Scientist: The target is a ferredoxin, an iron-sulfur electron carrier, from a Deltaproteobacteria bacterium. Its site combines acidic helices with cysteine-bearing loops.

Target: MGKVLTIDQWECISCGTCVEQTADVFTLPGEAKAEVLKQEGPMDLIQDAIDACPVTCISWLEREQLAEQHSAGGLT

Starting antibody Fv: VH: EVQLEESGGGLVTPGGSLRLSCAASGYTFTYGYDSWVRQTPEKRLEWVAFITAYGNYKSYPDTVKGRFTISRDDAKNTLYLQMSSLQSEDTAMYYCTRNSLKGMDYWGRGTTLTVSS VL: QAVVTQESALTTSPGETVTLTCRSSTGAVTRRNPANWVQEKPDHLFTGLIGATKYRVAGVPVRFSGSLIGGKAALTITGAQTEDEAIYFCALQHRTHAVFGGGTKLTVL

The two are predicted to dock like this:
Amino acid sequence: MGKVLTIDQWECISCGTCVEQTADVFTLPGEAKAEVLKQEGPMDLIQDAIDACPVTCISWLEREQLAEQHSAGGLT
Amino acid sequence: EVQLEESGGGLVTPGGSLRLSCAASGYTFTYGYDSWVRQTPEKRLEWVAFITAYGNYKSYPDTVKGRFTISRDDAKNTLYLQMSSLQSEDTAMYYCTRNSLKGMDYWGRGTTLTVSS
Amino acid sequence: QAVVTQESALTTSPGETVTLTCRSSTGAVTRRNPANWVQEKPDHLFTGLIGATKYRVAGVPVRFSGSLIGGKAALTITGAQTEDEAIYFCALQHRTHAVFGGGTKLTVL
Repeated sequence: MGKVLTIDQWECISCGTCVEQTADVFTLPGEAKAEVLKQEGPMDLIQDAIDACPVTCISWLEREQLAEQHSAGGLT
Repeated sequence: EVQLEESGGGLVTPGGSLRLSCAASGYTFTYGYDSWVRQTPEKRLEWVAFITAYGNYKSYPDTVKGRFTISRDDAKNTLYLQMSSLQSEDTAMYYCTRNSLKGMDYWGRGTTLTVSS
Repeated sequence: QAVVTQESALTTSPGETVTLTCRSSTGAVTRRNPANWVQEKPDHLFTGLIGATKYRVAGVPVRFSGSLIGGKAALTITGAQTEDEAIYFCALQHRTHAVFGGGTKLTVL
């Protein structure tokens, strides 16, 4: 069981602070919500992006948590 | 070098309207968010408006919601605060702040609003 | 509504280490309500110091650091200098909303 870098897109306000921290891991396509490009990258920059998000929509989730969220709603 | 310059402050009677402007120079702000913050005569700081750099999301505290509107004009690199139904408790020095990465990175010099009969 | 509380005044001396604190009435300061620290000098000169509790704004001297201590946000000045005499505000962010403390007047003798 591993953790998955996840964006709660329902909470995302498209501010792009995560992309500013590391565009290799996060993207903000057009007027859409932020997305995760990779599950790996510099952990310090990923943590910076998590900490910088004003709505705290970026987190590491267990695969079991993703299964529960997928059943209840959408998922990135 | 990033500089923020507020303008448009003045003396207004209660119930009046005024628009503040914040011109940015030396920097194009692609990501992050901007805010307006005011300092009251009692020296308290109060946040009054939030906008994302993309302009798609705005928020306000209940004290000004419905009376204040934040907006931006990217072509002019300018932030606005439209204020209406002004009251004496809105008297303050108003600052724009530009956030790019980690909090309130840049502050303007401020512009004064006085609401008085 | 949350009330953010800071020391009203602190006095230190050049070369000393001083810590300013920032407390929320609604509970501990965590990653979910991160702190921003801002310095005010005469004549209304505001400078951002720390964002997201621990991240130094670019160009801010390394003697300024941010942390969580005992459920409070803390601004530590390691080796205070006379030019650090100022008023220091913290703001706790609640999603897109921010609530400021009353400010701490730091005197450096």

Colleague: Numbering is sequential along each chain; H: and L: mark the antibody's heavy and light chains, and target residues have no prefix. Every structure and binding verdict here comes from computation, not experiment.

Scientist: The first variant combines H:G32D, H:L101Q and L:R95S. Originally, H:G32 hydrogen-bonds to C15, backbone to backbone, H:L101 touches E20, and L:R95 meets V55 and salt-bridges E11. What happens?

Colleague: It is predicted to bind far worse, with no reliable pose. Crowding near C15 or losing the salt bridge could be responsible. The starting design remains the parent sequence until a variant beats it.

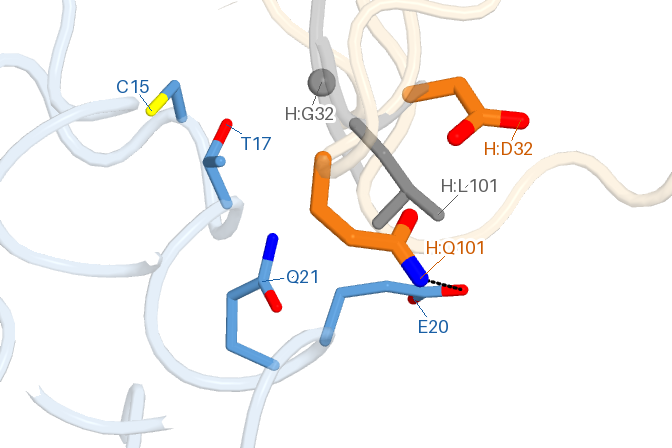
H:L101Q and H:G32D near C15 and E20, with old side chains gray, new ones orange and target residues blue. Throughout, dashed lines are the polar contacts of just the one model drawn; the text follows the consensus of the predictions, so the two can differ.

Scientist: What about L:R32K, L:P34R and L:R95K? L:R32 hydrogen-bonds to T56, L:P34 has no steady contact, and L:R95 meets E11 and V55.

Colleague: This variant is predicted to bind better and becomes the parent sequence. L:R34 hydrogen-bonds to the D51 and A52 backbones and rests against P54. L:K32 touches T56, while L:K95 keeps both contacts. Arginine reaching backbone carbonyls plausibly helps, though its contribution isn't isolated.

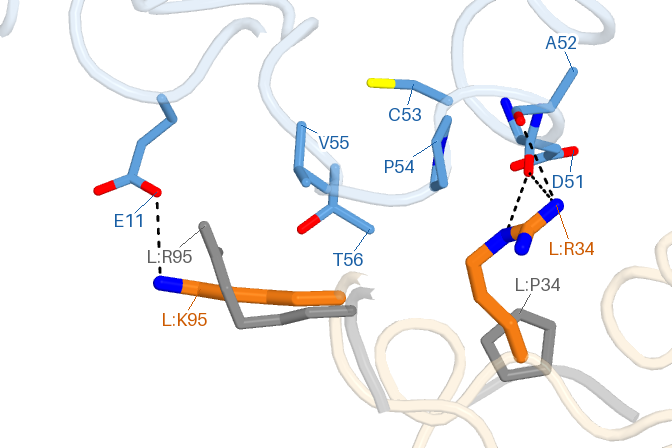
L:R95K and L:P34R near E11, D51, A52 and P54.

Scientist: And H:Y57I, L:R31L and L:K95M? H:Y57 lies against I13, while L:R31 and L:K95 salt-bridge D51 and E11, respectively.

Colleague: They are predicted to impair binding severely. The pose is uncertain, but removing two positive charges probably suits this acidic surface poorly.

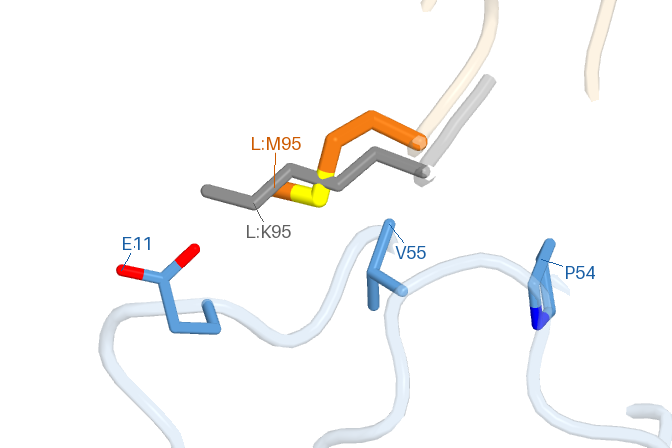
L:K95M near E11, P54 and V55.

Scientist: How do H:G32L and H:Y57M fare, changing the residues that meet the C15 backbone and I13?

Colleague: The pair scores far below the parent sequence, without a dependable pose. Glycine's close backbone approach may leave no room for leucine.

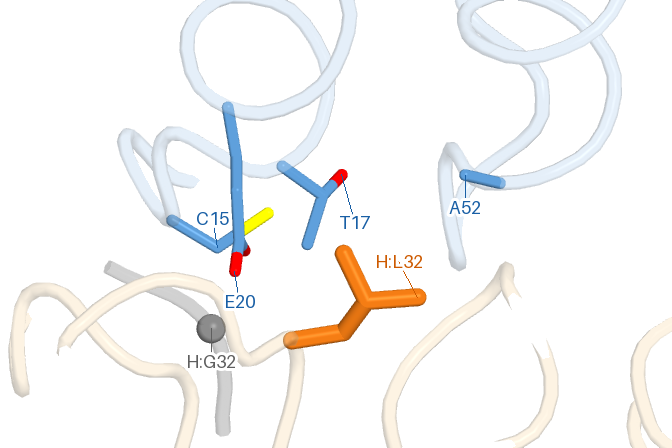
H:G32L laid onto the parent's pose near C15, T17 and E20.

Scientist: Consider H:Y33Q, L:K32R and L:K95T. H:Y33 touches T17 and P54, L:K32 touches T56, and L:K95 meets E11 and V55.

Colleague: That is a much poorer predicted binder, and its placement is unclear. Losing the aromatic ring or the charge facing E11 might explain it.

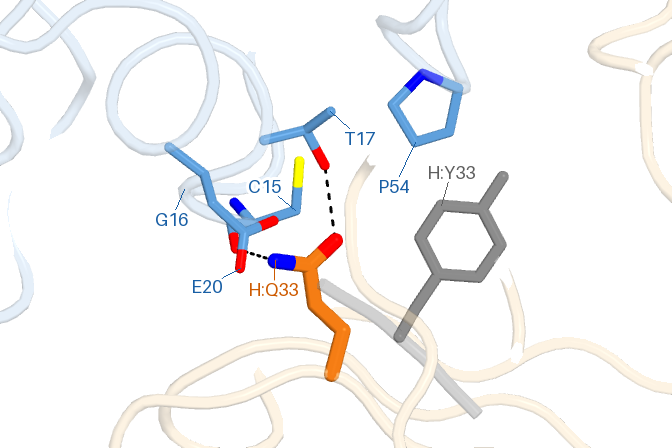
H:Y33Q near T17 and P54.

Scientist: What of H:G32Q with L:T96R? The glycine bonds to C15, and the threonine grazes I13, P54 and V55.

Colleague: Together they are predicted to be very damaging, leaving no trustworthy pose. Aspartate, leucine and glutamine all accompany large losses, suggesting this position needs glycine, although none appears alone.

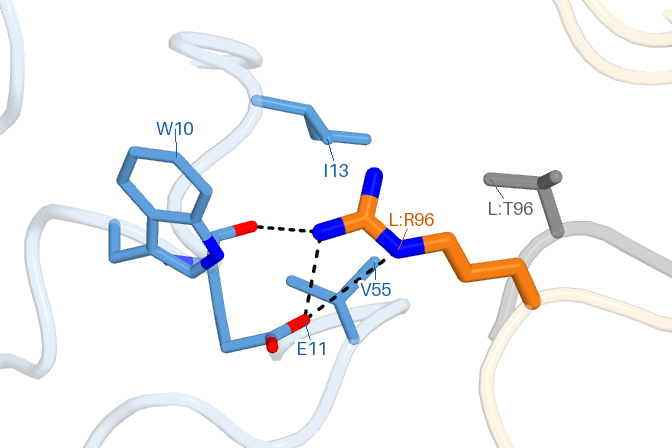
L:T96R near E11, I13 and V55.

Scientist: And H:Y54E with L:T96A? H:Y54 rests on G30 and E31, while L:T96 has only those glancing contacts.

Colleague: The variant is predicted to bind worse. H:E54 merely brushes S14, L:A96 grazes P54 and V55, and L:K95 loses V55. Glutamate gives up the ring's surface and may be repelled by E31.

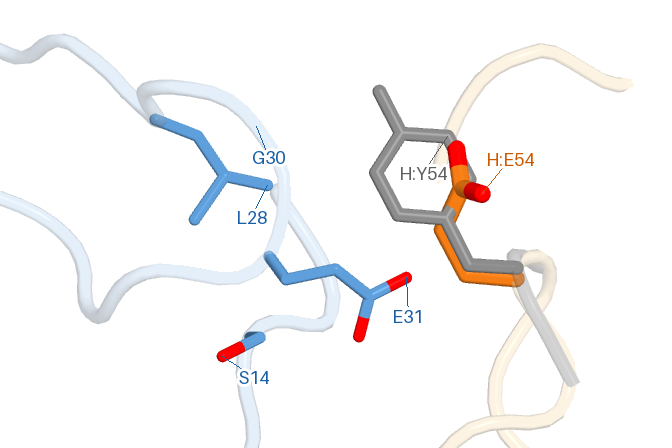
H:Y54E near S14, G30 and E31.

Scientist: Take H:Y33W, H:A53P and H:S100Q. Of the old residues, only the tyrosine has steady contacts, with T17 and P54.

Colleague: This scores below the parent sequence. H:W33 keeps both contacts, H:P53 reaches C15, and H:Q100 stays unengaged, but H:N56 loses its hydrogen bond to the I13 backbone. Proline may reshape that CDR-H2 loop.

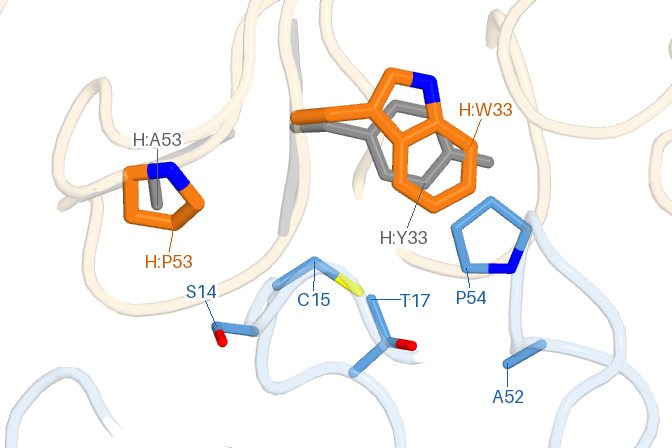
H:Y33W and H:A53P near C15, T17 and P54.

Scientist: What about H:Y31T and H:N56M? H:Y31 covers G16, V19, E20 and L28, and H:N56 makes that I13 bond.

Colleague: They are predicted to impair binding greatly. H:T31 touches only G16 and E20, hydrogen-bonding to the latter, while H:M56 trades I13 for contact with E31. The new bond apparently cannot replace both broad aromatic packing and a backbone anchor.

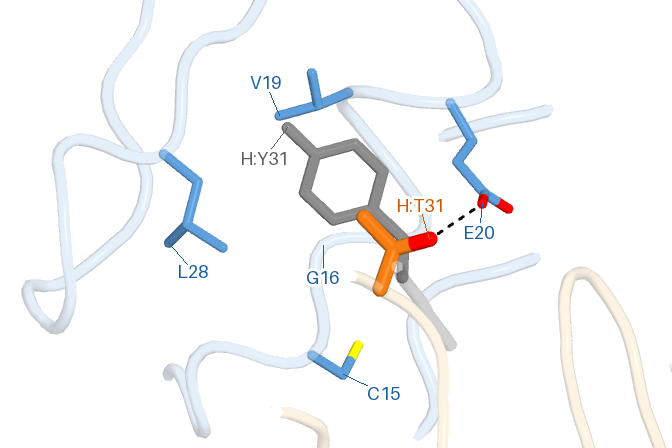
H:Y31T near G16, V19, E20 and L28.

Scientist: Now H:Y57M with L:R34N? The tyrosine contacts I13; the arginine touches P54 and bonds to the D51 and A52 backbones.

Colleague: It scores far below the parent sequence, with no settled pose. Asparagine may be too short to reach those carbonyls, though the lost tyrosine could also matter.

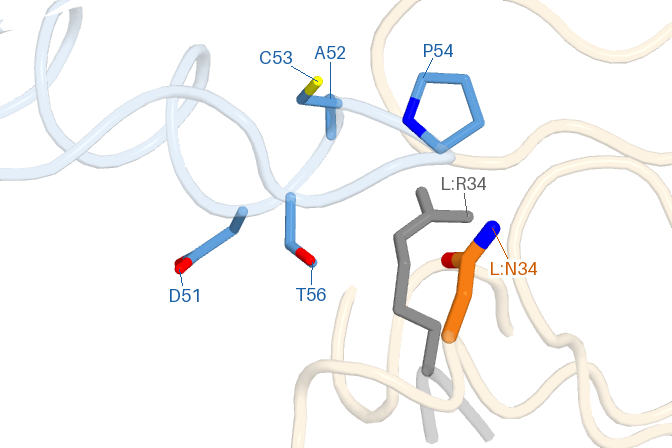
L:R34N near D51, A52 and P54.

Scientist: How about H:Y31I, H:Y57W and H:S100N? H:Y31 covers the patch around V19, H:Y57 meets I13, and H:S100 has no steady partner.

Colleague: This is a poorer predicted binder. H:I31 retains only E20, H:W57 keeps I13, and H:N100 remains free. H:Y54 gains C15 and G16, and H:N56 bonds to the S14 backbone, but H:G32 loses C15, H:Y33 loses T17 and H:F50 loses I13. The altered side-chain sizes seem to shift the heavy chain's seating.

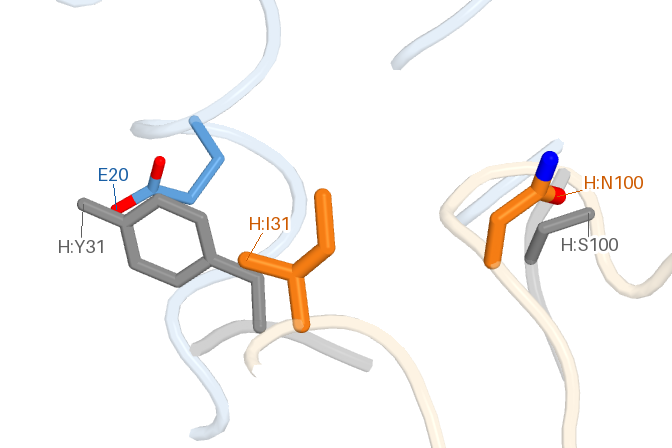
H:Y31I and H:S100N with E20, the old binder laid onto the new pose.

Scientist: And H:M104G with L:K54Y? The methionine has no steady target contact, and the lysine just brushes D51.

Colleague: They are predicted to improve binding, so both join the parent sequence. Neither new residue steadily touches the target, yet H:F50 gains P54, L:R34 gains T56 and L:A52 gains D51. The effect may be indirect, through loop positioning, and can't be assigned to either substitution.

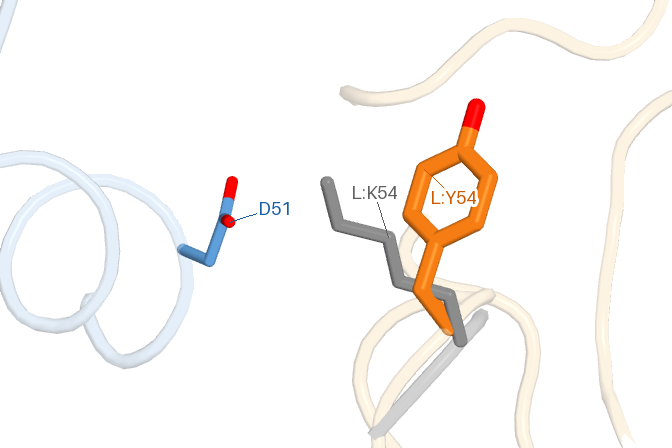
L:K54Y shown with D51.

Scientist: What about H:Y33K and L:K95R? The tyrosine lies against T17 and P54, and the lysine salt-bridges E11.

Colleague: The variant is predicted to bind far worse and cannot be placed reliably. L:R95 pairs with E11 in the starting design, so suspicion falls more on losing the H:Y33 ring.

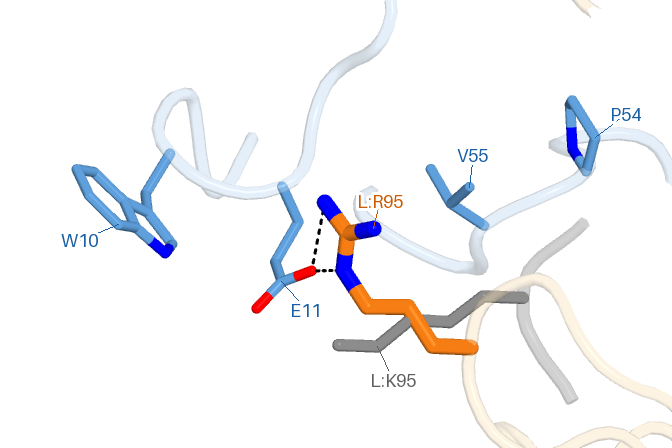
L:K95R near E11, P54 and V55.

Scientist: Consider H:G103S with L:K32R. The glycine lacks a steady contact, and the lysine touches T56.

Colleague: That pair is predicted to be very damaging. H:S103 stays unengaged, while L:R32 keeps T56 and adds hydrogen bonds to it, including its backbone. These contacts don't explain the loss.

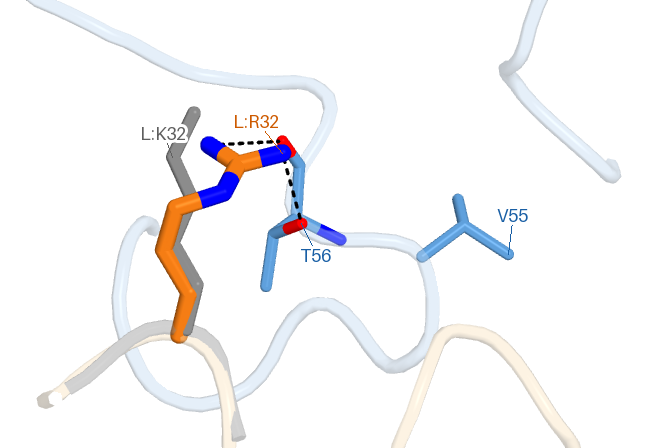
L:K32R near V55 and T56.

Scientist: And H:Y33W with L:Y55F? H:Y33 meets T17 and P54, while L:Y55 touches and hydrogen-bonds to D48 and D51.

Colleague: It scores far below the parent sequence. H:W33 adds C15, but L:F55 only rests against D51; H:F50 also loses P54, and L:A52 loses D51. The missing hydroxyl probably matters, although tryptophan appears in an earlier loss too.

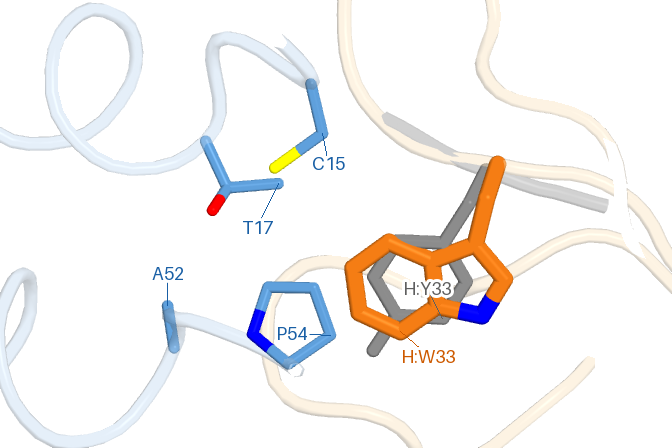
H:Y33W near C15, T17 and P54.

Scientist: How do H:L101A and H:K102V fare? The leucine touches E20 and bonds through its backbone to Q21; the lysine salt-bridges D48.

Colleague: They are predicted to be tolerated, scoring about level, so the parent sequence stays. H:A101 keeps the backbone bond, and H:V102 contacts D51 and A52. That packing may offset the lost salt bridge.

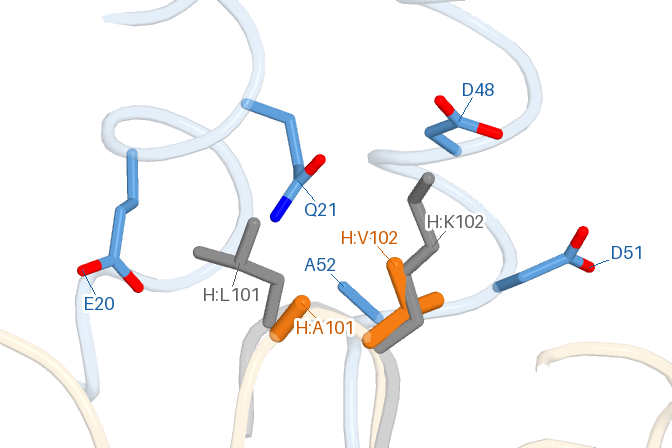
H:K102V and H:L101A near E20, Q21, D48 and D51.

Scientist: What of H:Y57E, L:R34D and L:Y55I? H:Y57 meets I13, L:R34 bonds to the backbone from D51 to C53, and L:Y55 bonds to D48 and D51.

Colleague: This is a far poorer predicted binder, with no credible pose. It removes hydrogen-bond donors and adds carboxylates that the acidic target probably repels.

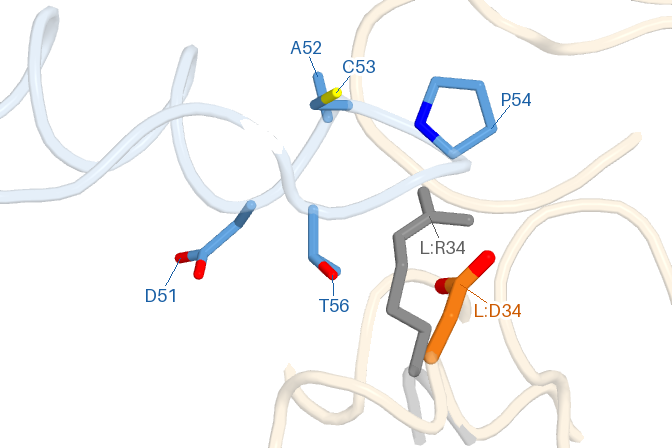
L:R34D laid onto the parent's pose near D51, A52 and C53.

Scientist: Which design comes out best overall?

Colleague: The one carrying L:R32K, L:P34R, L:R95K, H:M104G and L:K54Y. It is predicted to bind far better than the start, with moderate confidence in the modelled interface.

Its sequence: VH: EVQLEESGGGLVTPGGSLRLSCAASGYTFTYGYDSWVRQTPEKRLEWVAFITAYGNYKSYPDTVKGRFTISRDDAKNTLYLQMSSLQSEDTAMYYCTRNSLKGGDYWGRGTTLTVSS VL: QAVVTQESALTTSPGETVTLTCRSSTGAVTRKNRANWVQEKPDHLFTGLIGATYYRVAGVPVRFSGSLIGGKAALTITGAQTEDEAIYFCALQHKTHAVFGGGTKLTVL

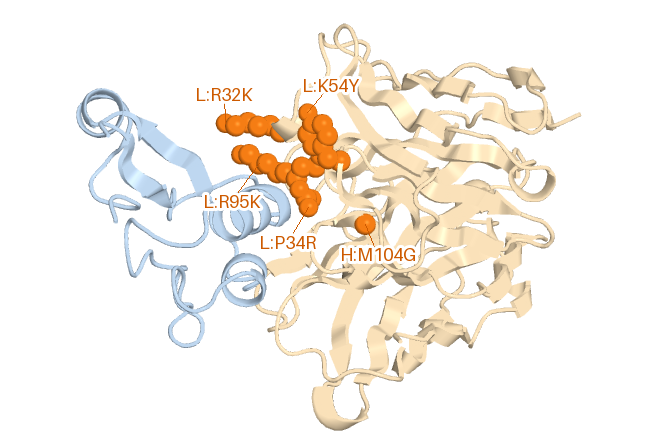
The final complex, with the target pale blue, the binder pale orange and side chains differing from the start as orange spheres.

Scientist: So what does this target want from a binder?

Colleague: On the light chain, the predictions favor positive charges and hydrogen-bond donors: L:R34 reaching the backbone from D51 to C53, L:R31 facing D51, L:K95 facing E11, and the L:Y55 hydroxyl engaging D48 and D51.

On the heavy chain, they favor aromatic packing: H:Y31 over V19 and L28, H:Y33 against T17 and P54, H:Y54 beside G30 and E31, and H:F50 and H:Y57 on I13. Tiny H:G32 and polar H:N56 supply bonds to the target's backbone, while H:L101 and H:K102 accept smaller side chains together.

Because the substitutions come in groups, these preferences remain inferences. They argue against adding acidic residues, enlarging H:G32, stripping away the contacting tyrosines, or assuming that extra contacts guarantee better predicted binding.